Antibody edits against a Pseudoalteromonas PPC domain-containing protein

Target sequence: MVEAYSAINNVYLTGSFEPAGALEPINRVEDNISVNTGDWQRFEQRLAAGYASLNVAISGGSGDADLYLNFGAHLQIHNLCVGHINGNTESCTVSATQAGIWHIDVKGYHNASGIRLTINAQ

Starting antibody Fv, with heavy chain (HC) and light chain (LC) each numbered sequentially: VH: QVQLVQSGAEVKKPGASVKVSCKVSGYTFDNYFIHWVRQAPGKGLEWMGGFGRLIGYAIYAQKFQGRVTMTEDTSTDTAYMELSSLRSEDTAVYYCATPTKEAEYSWVLDPWGRGTLVTVSS VL: QSALTQPPSASGSPGQSVTISCTGTSSDVKRLKVVSWYQQHPGKAPKLMIYEVSKRPSGVPDRFSGSKSGNTASLTVSGLQAEDEADYYCSSVDSSTNGAVFGTGTKVTVL

The predicted pose of the binder on its target:
């Protein structure tokens, strides 16, 4: 959205026009993630309908953290992507996205710190 | 407690299809991914795929892509696995299984159904 | 799919210990961080004995224990009893399918 205004819910009209169904890319970064052995850091990303893909990745820092991507609920649903490479460099890409809440979970296999998480949808 | 009740044994000819059912009871929420695993006589366990209620679609092992369909009927809490173009090497016991509540991983399976023997013979 | 490699058989006398290995290949990301072990008696469904390398589900006796070193996981059955005679399978996640992968299986015989 190119428009920024303080009150839109009553009488205001946006000064821009977008075709129905147009989506803004998501390019989200979370820095300095730390997680102890056996603990979790959990993130949520809401997607509207129509994204062609979702990429979630961790990188950097020290230690060994694993990455999990799930839709709708926590881990007891089939993990749509699992990153278990040693170290903190993991990436997950899903091309069949759905509208709703996506769960991004980072688990410490060994104490890990200074991790960057990126979430990209387009 | 979760229980999985599978349909009875089947005898099929090569080229036919078989549809095995797995009724889930004692299931109250979030554990909506049903796995299918088969075991040929005297052989090991082979993961075929599974269906997730929340994601609304199945995920298949590459070997079975194009021959297998996994579905569910939410009104009866019954999962189905249909395997088409049967060959003699498809003779196996077919199990359904659910993720355990003990673990936070969807591929850790407990309980299992008791299995459905499918025999494919000329 | 890539299988996890297990010895085809192992044996022990009552009261002894038996250890079963489970080795992944170096070319796949079958990281043994999340190894599970299943017990299967003839004609029965598999039963979960160990998950997350060394954790026991409720109801599994503590004489079943799991460990890992490098790319090899191990199941140890101590105080061996007649009912422990069964097939044992390790399992993990397959990064190519995100599904389960199973080991080749080990038949344990109680002498």

Every structure and effect described here was predicted by a model, and no binding was measured.

Mutant 1. With HC P99D and LC V29H, K30G and V34H, the starting antibody was predicted to be outperformed as a binder. HC D99 hydrogen-bonded to target H78, where proline had only grazed target Q76. LC H34 kept the valine's contact with target H84, reached Y109 and hydrogen-bonded to D66. LC H29 gained a backbone hydrogen bond to target N86, while LC G30 made little contact. The pose shifted, and LC R31 lost its salt bridge to target D66. The new polar contacts may have outweighed the losses, though no edit could be credited alone. This mutant became the parent, the base for further edits.

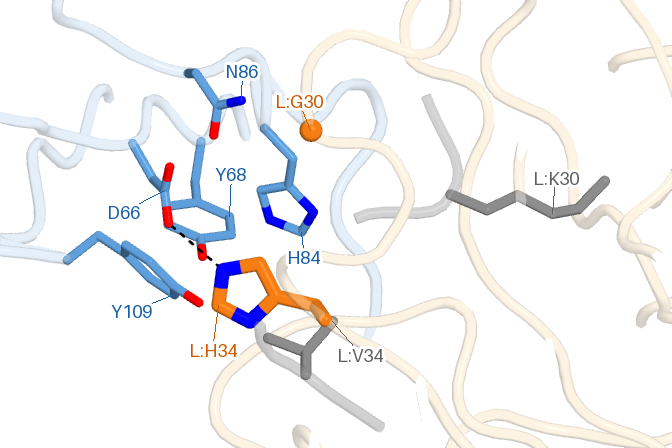
LC V34H and K30G near target D66, H84, N86 and Y109, with old side chains gray, new ones orange and target residues blue. Dashes in these pictures mark polar contacts in a single prediction; the text goes by what most predictions agree on, which may be fewer bonds.

Mutant 2. With HC N31M, the antibody was expected to bind about as tightly as the parent. The asparagine in CDR-H1 had brushed target A73, Q76 and I77, and methionine brushed only I77. Neither was well engaged, which probably explained why trading a polar side chain for a hydrophobic one mattered so little. The edit was not kept.

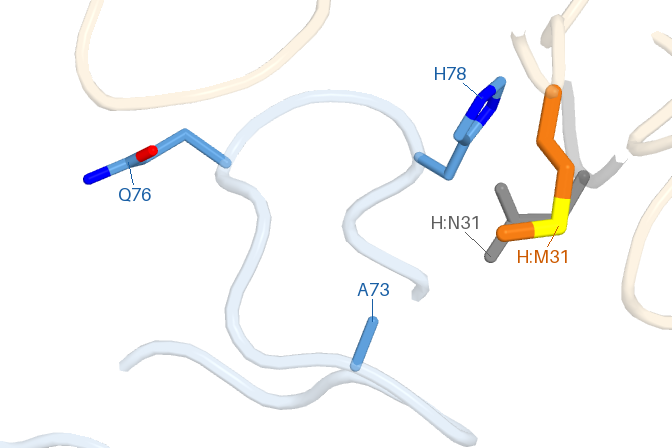
HC N31M near target A73, Q76 and H78.

Mutant 3. For HC D99E with HC E104Y, the predicted outcome was essentially no change. HC E99 preserved the hydrogen bond to target H78, suggesting room for a slightly longer acid. HC Y104 gave up the salt bridge to target K107 but lay against W40, Y68 and K107, so aromatic packing may have made up for the lost charge pair. The parent stayed.

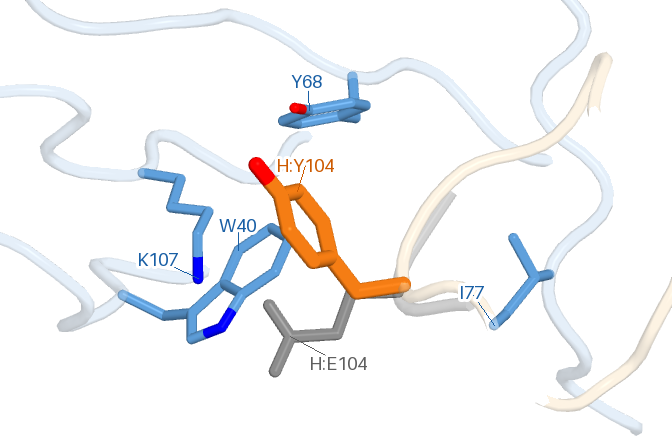
HC E104Y among target W40, Y68, I77 and K107.

Mutant 4. Combining HC D99P and W107G with LC H29I and N98R seemed, in the model, to hurt badly. HC P99 could not hydrogen-bond to target H78, and HC G107 had no side chain to replace the tryptophan against target H78 and V82. LC I29 lost the backbone bond to target N86, and LC R98 lost the contact with C81. With so much removed together, the damage could not be assigned to one edit. All were discarded.

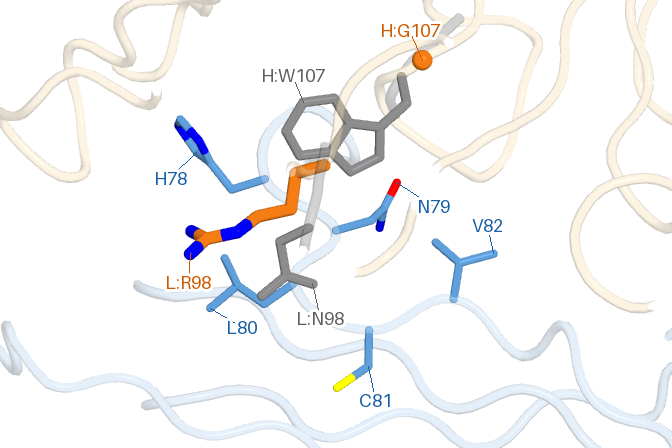
LC N98R and HC W107G beside target H78 through V82.

Mutant 5. Swapping in LC N98F gave predicted binding much like the parent's. The CDR-L3 asparagine had rested against target C81, whereas phenylalanine only skimmed T93. The hydrogen bonds from HC D99 to target H78 and from LC S95 to the target H84 backbone also disappeared. The contacts did not explain why these losses were tolerated. The parent was retained.

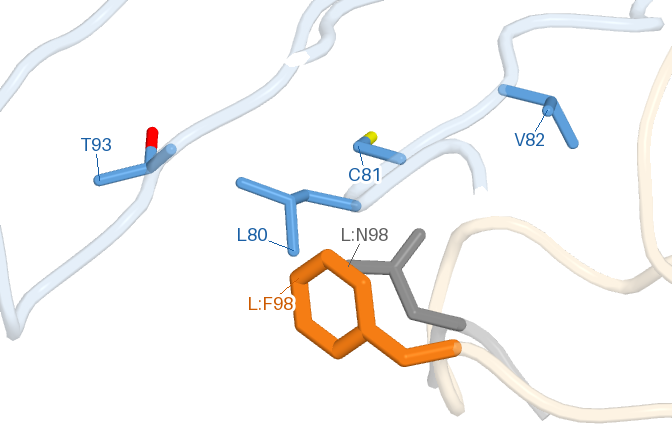
LC N98F near target L80, C81, V82 and T93.

Mutant 6. With HC Y105T and LC S95V, the parent was roughly matched in predicted binding. The smaller HC T105 still met target Y68 but no longer reached H84. LC V95 exchanged serine's hydrogen bonds to the backbone of target V82 and H84 for nonpolar contact with H84 and I85. The gains and losses may have balanced, and neither edit was carried forward.

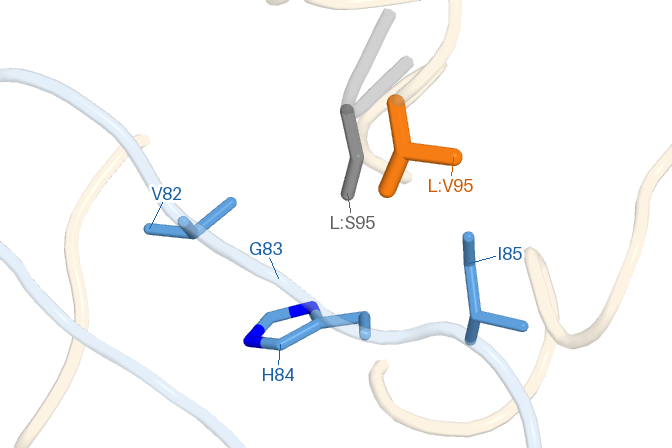
LC S95V alongside target V82, G83, H84 and I85.

Mutant 7. With HC N31S, E104Y and W107H plus LC K33N, the antibody was expected to bind much less tightly. LC K33 had formed salt bridges with target D64 and D66 and contacted H84, I85, N86 and Y109. The shorter, neutral asparagine kept only Y109. HC H107 lost the tryptophan's contacts with target H78 and V82, and the pose shifted. HC S31 remained peripheral, and HC Y104 still met target W40. Since HC 31 and 104 had tolerated changes before, the lost lysine and tryptophan were the likelier causes. The parent stayed.

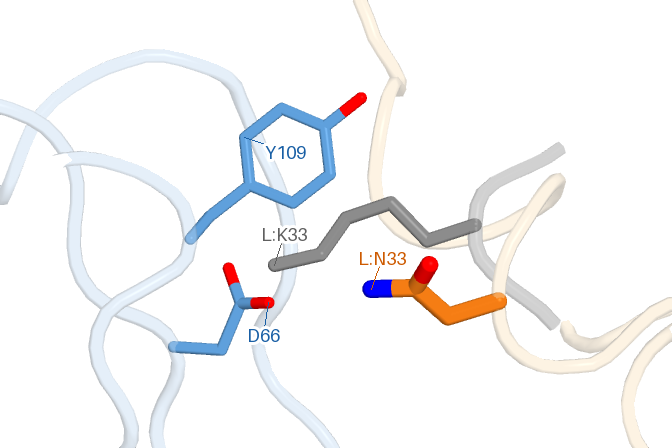
LC K33N near target D66 and Y109, with the old binder laid onto the new pose.

Mutant 8. The outcome of HC K101E was a predicted improvement in target engagement. This CDR-H3 lysine had made no lasting contact, and glutamate only grazed target I77, so the contacts did not explain the gain. Reversing the charge might have altered the loop's shape or its electrostatic surroundings, but that was conjecture. This mutant became the parent.

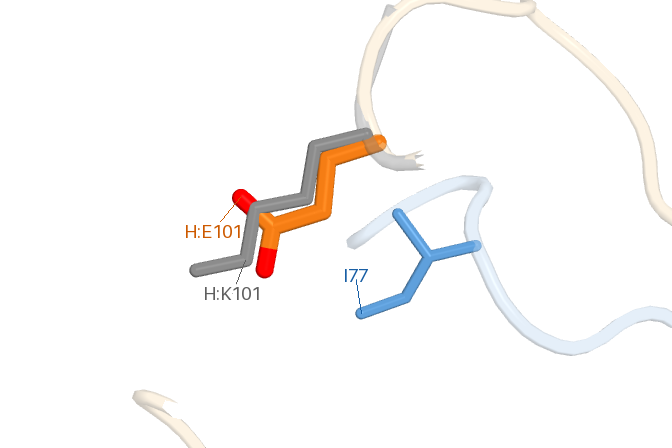
HC K101E beside target I77.

Mutant 9. Pairing HC F33E with LC S95Y appeared to hurt predicted binding. HC F33 had lain against target L80 and hydrogen-bonded through its backbone to H78. Glutamate touched H78 but lost both of those interactions. LC Y95 met target I85 at the cost of serine's hydrogen bonds to the V82 and H84 backbone. A charge may have been a poor substitute beside leucine, or tyrosine too bulky where valine had fitted. Neither edit was kept.

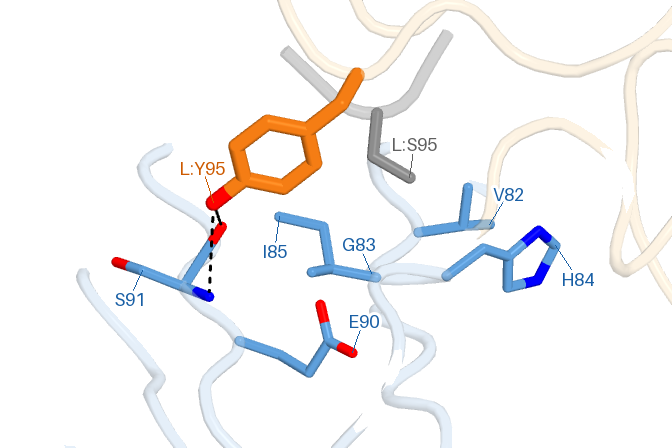
LC S95Y near target V82 through I85, E90 and S91.

Mutant 10. Swapping in HC G52K and W107R produced a stronger predicted binder. In CDR-H2, where glycine had made no regular contact, lysine reached past target L80, touching it, and hydrogen-bonded to N70 and the H78 backbone. HC R107 kept the tryptophan's contact with target V82 and added hydrogen bonds to the backbone of N79 and L80. Long, basic side chains plausibly suited this stretch because their stems can lie against hydrophobic residues while their tips donate hydrogen bonds to exposed carbonyls. HC F29 and Y32 also came against target H78. Both edits entered the parent.

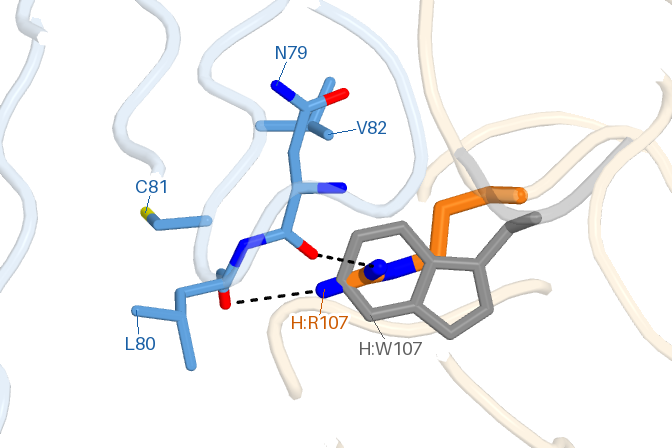
HC W107R against target N79, L80, C81 and V82.

Mutant 11. Given HC Y57F, Y105N and R107I with LC S95L, the parent remained by far the better predicted binder. HC I107 lost all of the arginine's contacts, and HC F57 kept target L80 but lost V94 and A96. LC L95 made only glancing contact. HC N105 reached target W40 and N79 but left H84. The pose shifted, and HC Y27, F29 and Y32 came away from target H78. The losses were too widespread to blame on one edit, and the set was dropped.

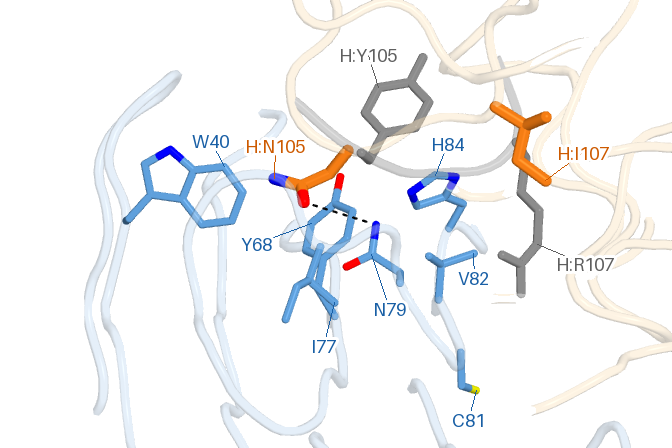
HC Y105N and R107I among target W40, Y68, N79, V82 and H84.

Mutant 12. With HC D99Y alone, the antibody was expected to bind far less tightly. Tyrosine lay against target I77 and H78 but lacked the aspartate's hydrogen bond to H78. HC S106 also lost its hold on target H78 and N79. Because mutant 5 had tolerated losing that hydrogen bond, the ring's bulk and the disturbance of CDR-H3 probably contributed as well. The aspartate stayed.

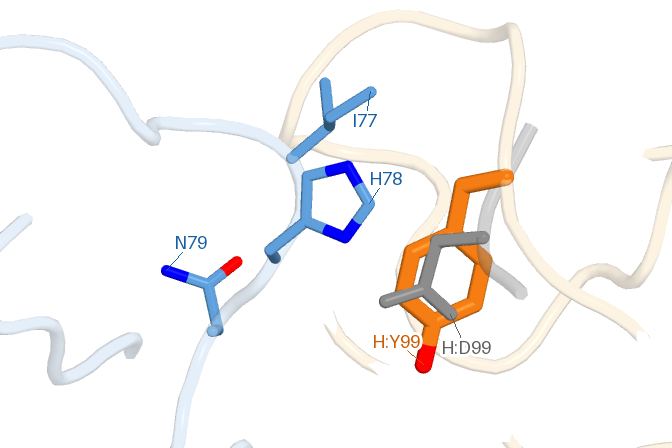
HC D99Y beside target I77, H78 and N79.

Mutant 13. For HC K52H, Y105V and R107N with LC S95F, the predicted outcome was a large loss. HC H52 still touched target H78 and L80 but made none of the lysine's hydrogen bonds, and HC N107 only brushed H78. HC V105 lost target H84, which LC F95 picked up. HC Y27, F29 and Y32 again left target H78. The shorter residues at HC 52 and 107 probably could not reach their former partners, although neither edit was isolated. The parent was retained.

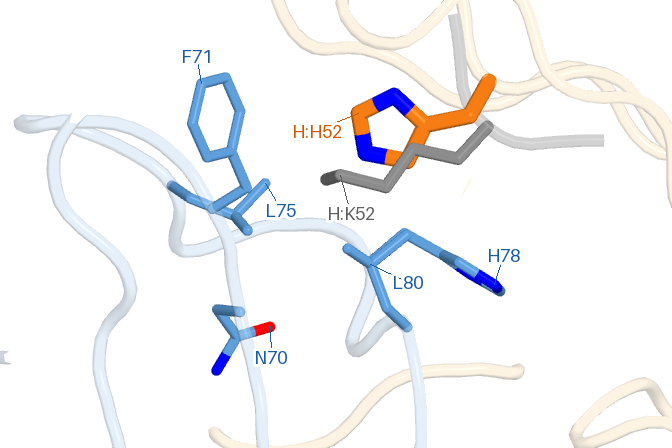
HC K52H near target N70, F71, H78 and L80.

Mutant 14. Together, HC F33L, Y57H, D99N and A103V seemed to hurt predicted binding severely. HC L33 preserved the contacts with target H78, and HC V103 grazed I77 as alanine had. The larger changes lay elsewhere. HC H57 lost the tyrosine's packing against target L80, V94 and A96, while neutral HC N99 turned from H78 to I77, and HC S106 loosened from H78 and N79. The edits at HC 57 and 99 were therefore the likelier causes. None was kept.

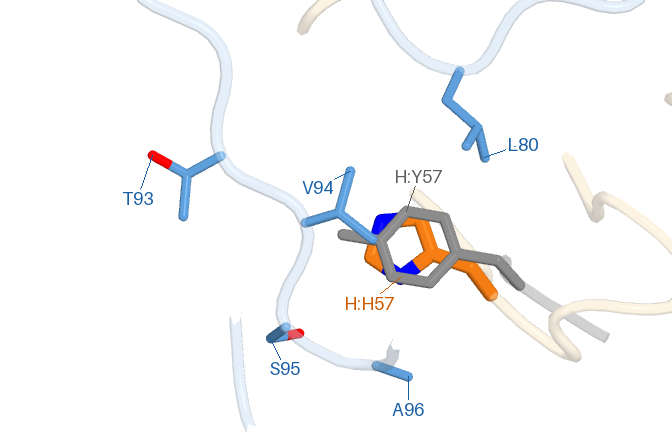
HC Y57H near target L80, V94, S95 and A96.

Mutant 15. Swapping in LC H34L left predicted binding about level with the parent's. Leucine lost the hydrogen bond to target D66 but still lay against H84 and Y109. Filling the space by those rings apparently mattered more than the polar bond. The histidine stayed.

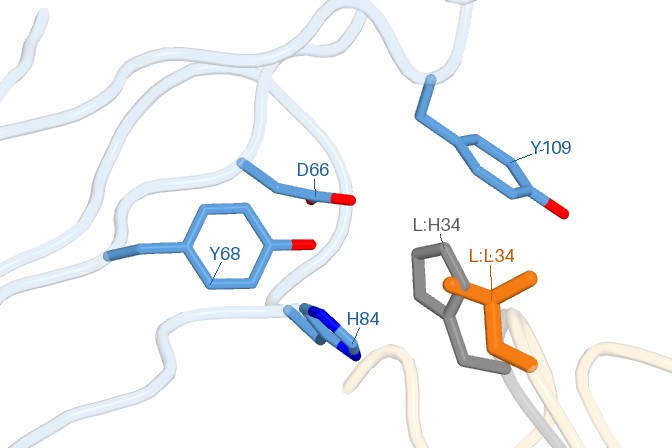
LC H34L among target D66, Y68, H84 and Y109.

Mutant 16. Against HC R107F, the parent was predicted to be the better binder. Phenylalanine kept the contact with target V82, but its ring could not donate hydrogen bonds to the backbone of N79 and L80. Contacts from HC I55 to target W102 and from LC V93 to H84 also lapsed. This single edit suggested that arginine supplied more than bulk, and it was not adopted.

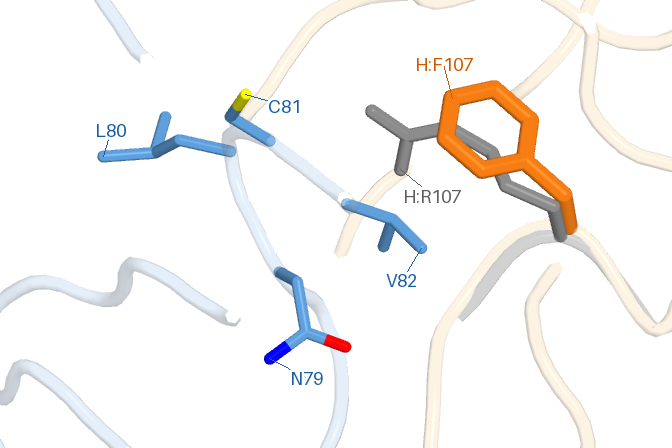
HC R107F against target N79, L80, C81 and V82.

The best design was mutant 10, which carried HC G52K, P99D, K101E and W107R with LC V29H, K30G and V34H. It was predicted to bind far better than the starting antibody, with a confidently modelled interface.

Final sequence: VH: QVQLVQSGAEVKKPGASVKVSCKVSGYTFDNYFIHWVRQAPGKGLEWMGGFKRLIGYAIYAQKFQGRVTMTEDTSTDTAYMELSSLRSEDTAVYYCATDTEEAEYSRVLDPWGRGTLVTVSS VL: QSALTQPPSASGSPGQSVTISCTGTSSDHGRLKHVSWYQQHPGKAPKLMIYEVSKRPSGVPDRFSGSKSGNTASLTVSGLQAEDEADYYCSSVDSSTNGAVFGTGTKVTVL

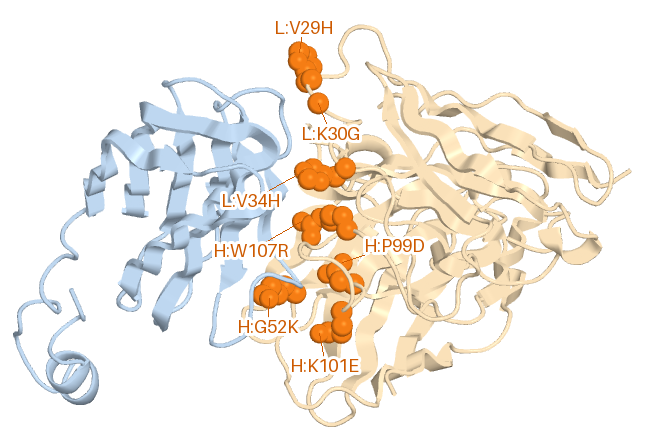
The whole final complex, with the target pale blue, the binder pale orange and side chains that differ from the start as orange spheres.

The predictions favored a binder built around target H78 through V82. At H78, they favored an acid at HC 99, surrounded by the aromatic HC Y27, F29, Y32 and F33. They also favored long hydrogen-bond donors, HC K52 and R107, reaching target N70 and the backbone of H78 through L80. Hydrophobic HC L54, I55 and Y57 covered the patch formed by target F71, L80, V94, A96 and W102. Glutamate was preferred to lysine at HC 101, for unclear reasons.

On the light chain, the favored designs kept the positive LC K33 against target D64 and D66, with histidine or leucine at LC 34 beside H84 and Y109. HC 31, 104 and 105 and LC 98 each tolerated a substitution without benefit. The clearest things to avoid in the predictions were tyrosine at HC 99 and phenylalanine in place of HC R107. Shortening HC K52, HC R107 or LC K33, replacing HC F33 or Y57, and putting anything larger than valine at LC 95 also looked unfavorable, though these were tested only alongside other edits.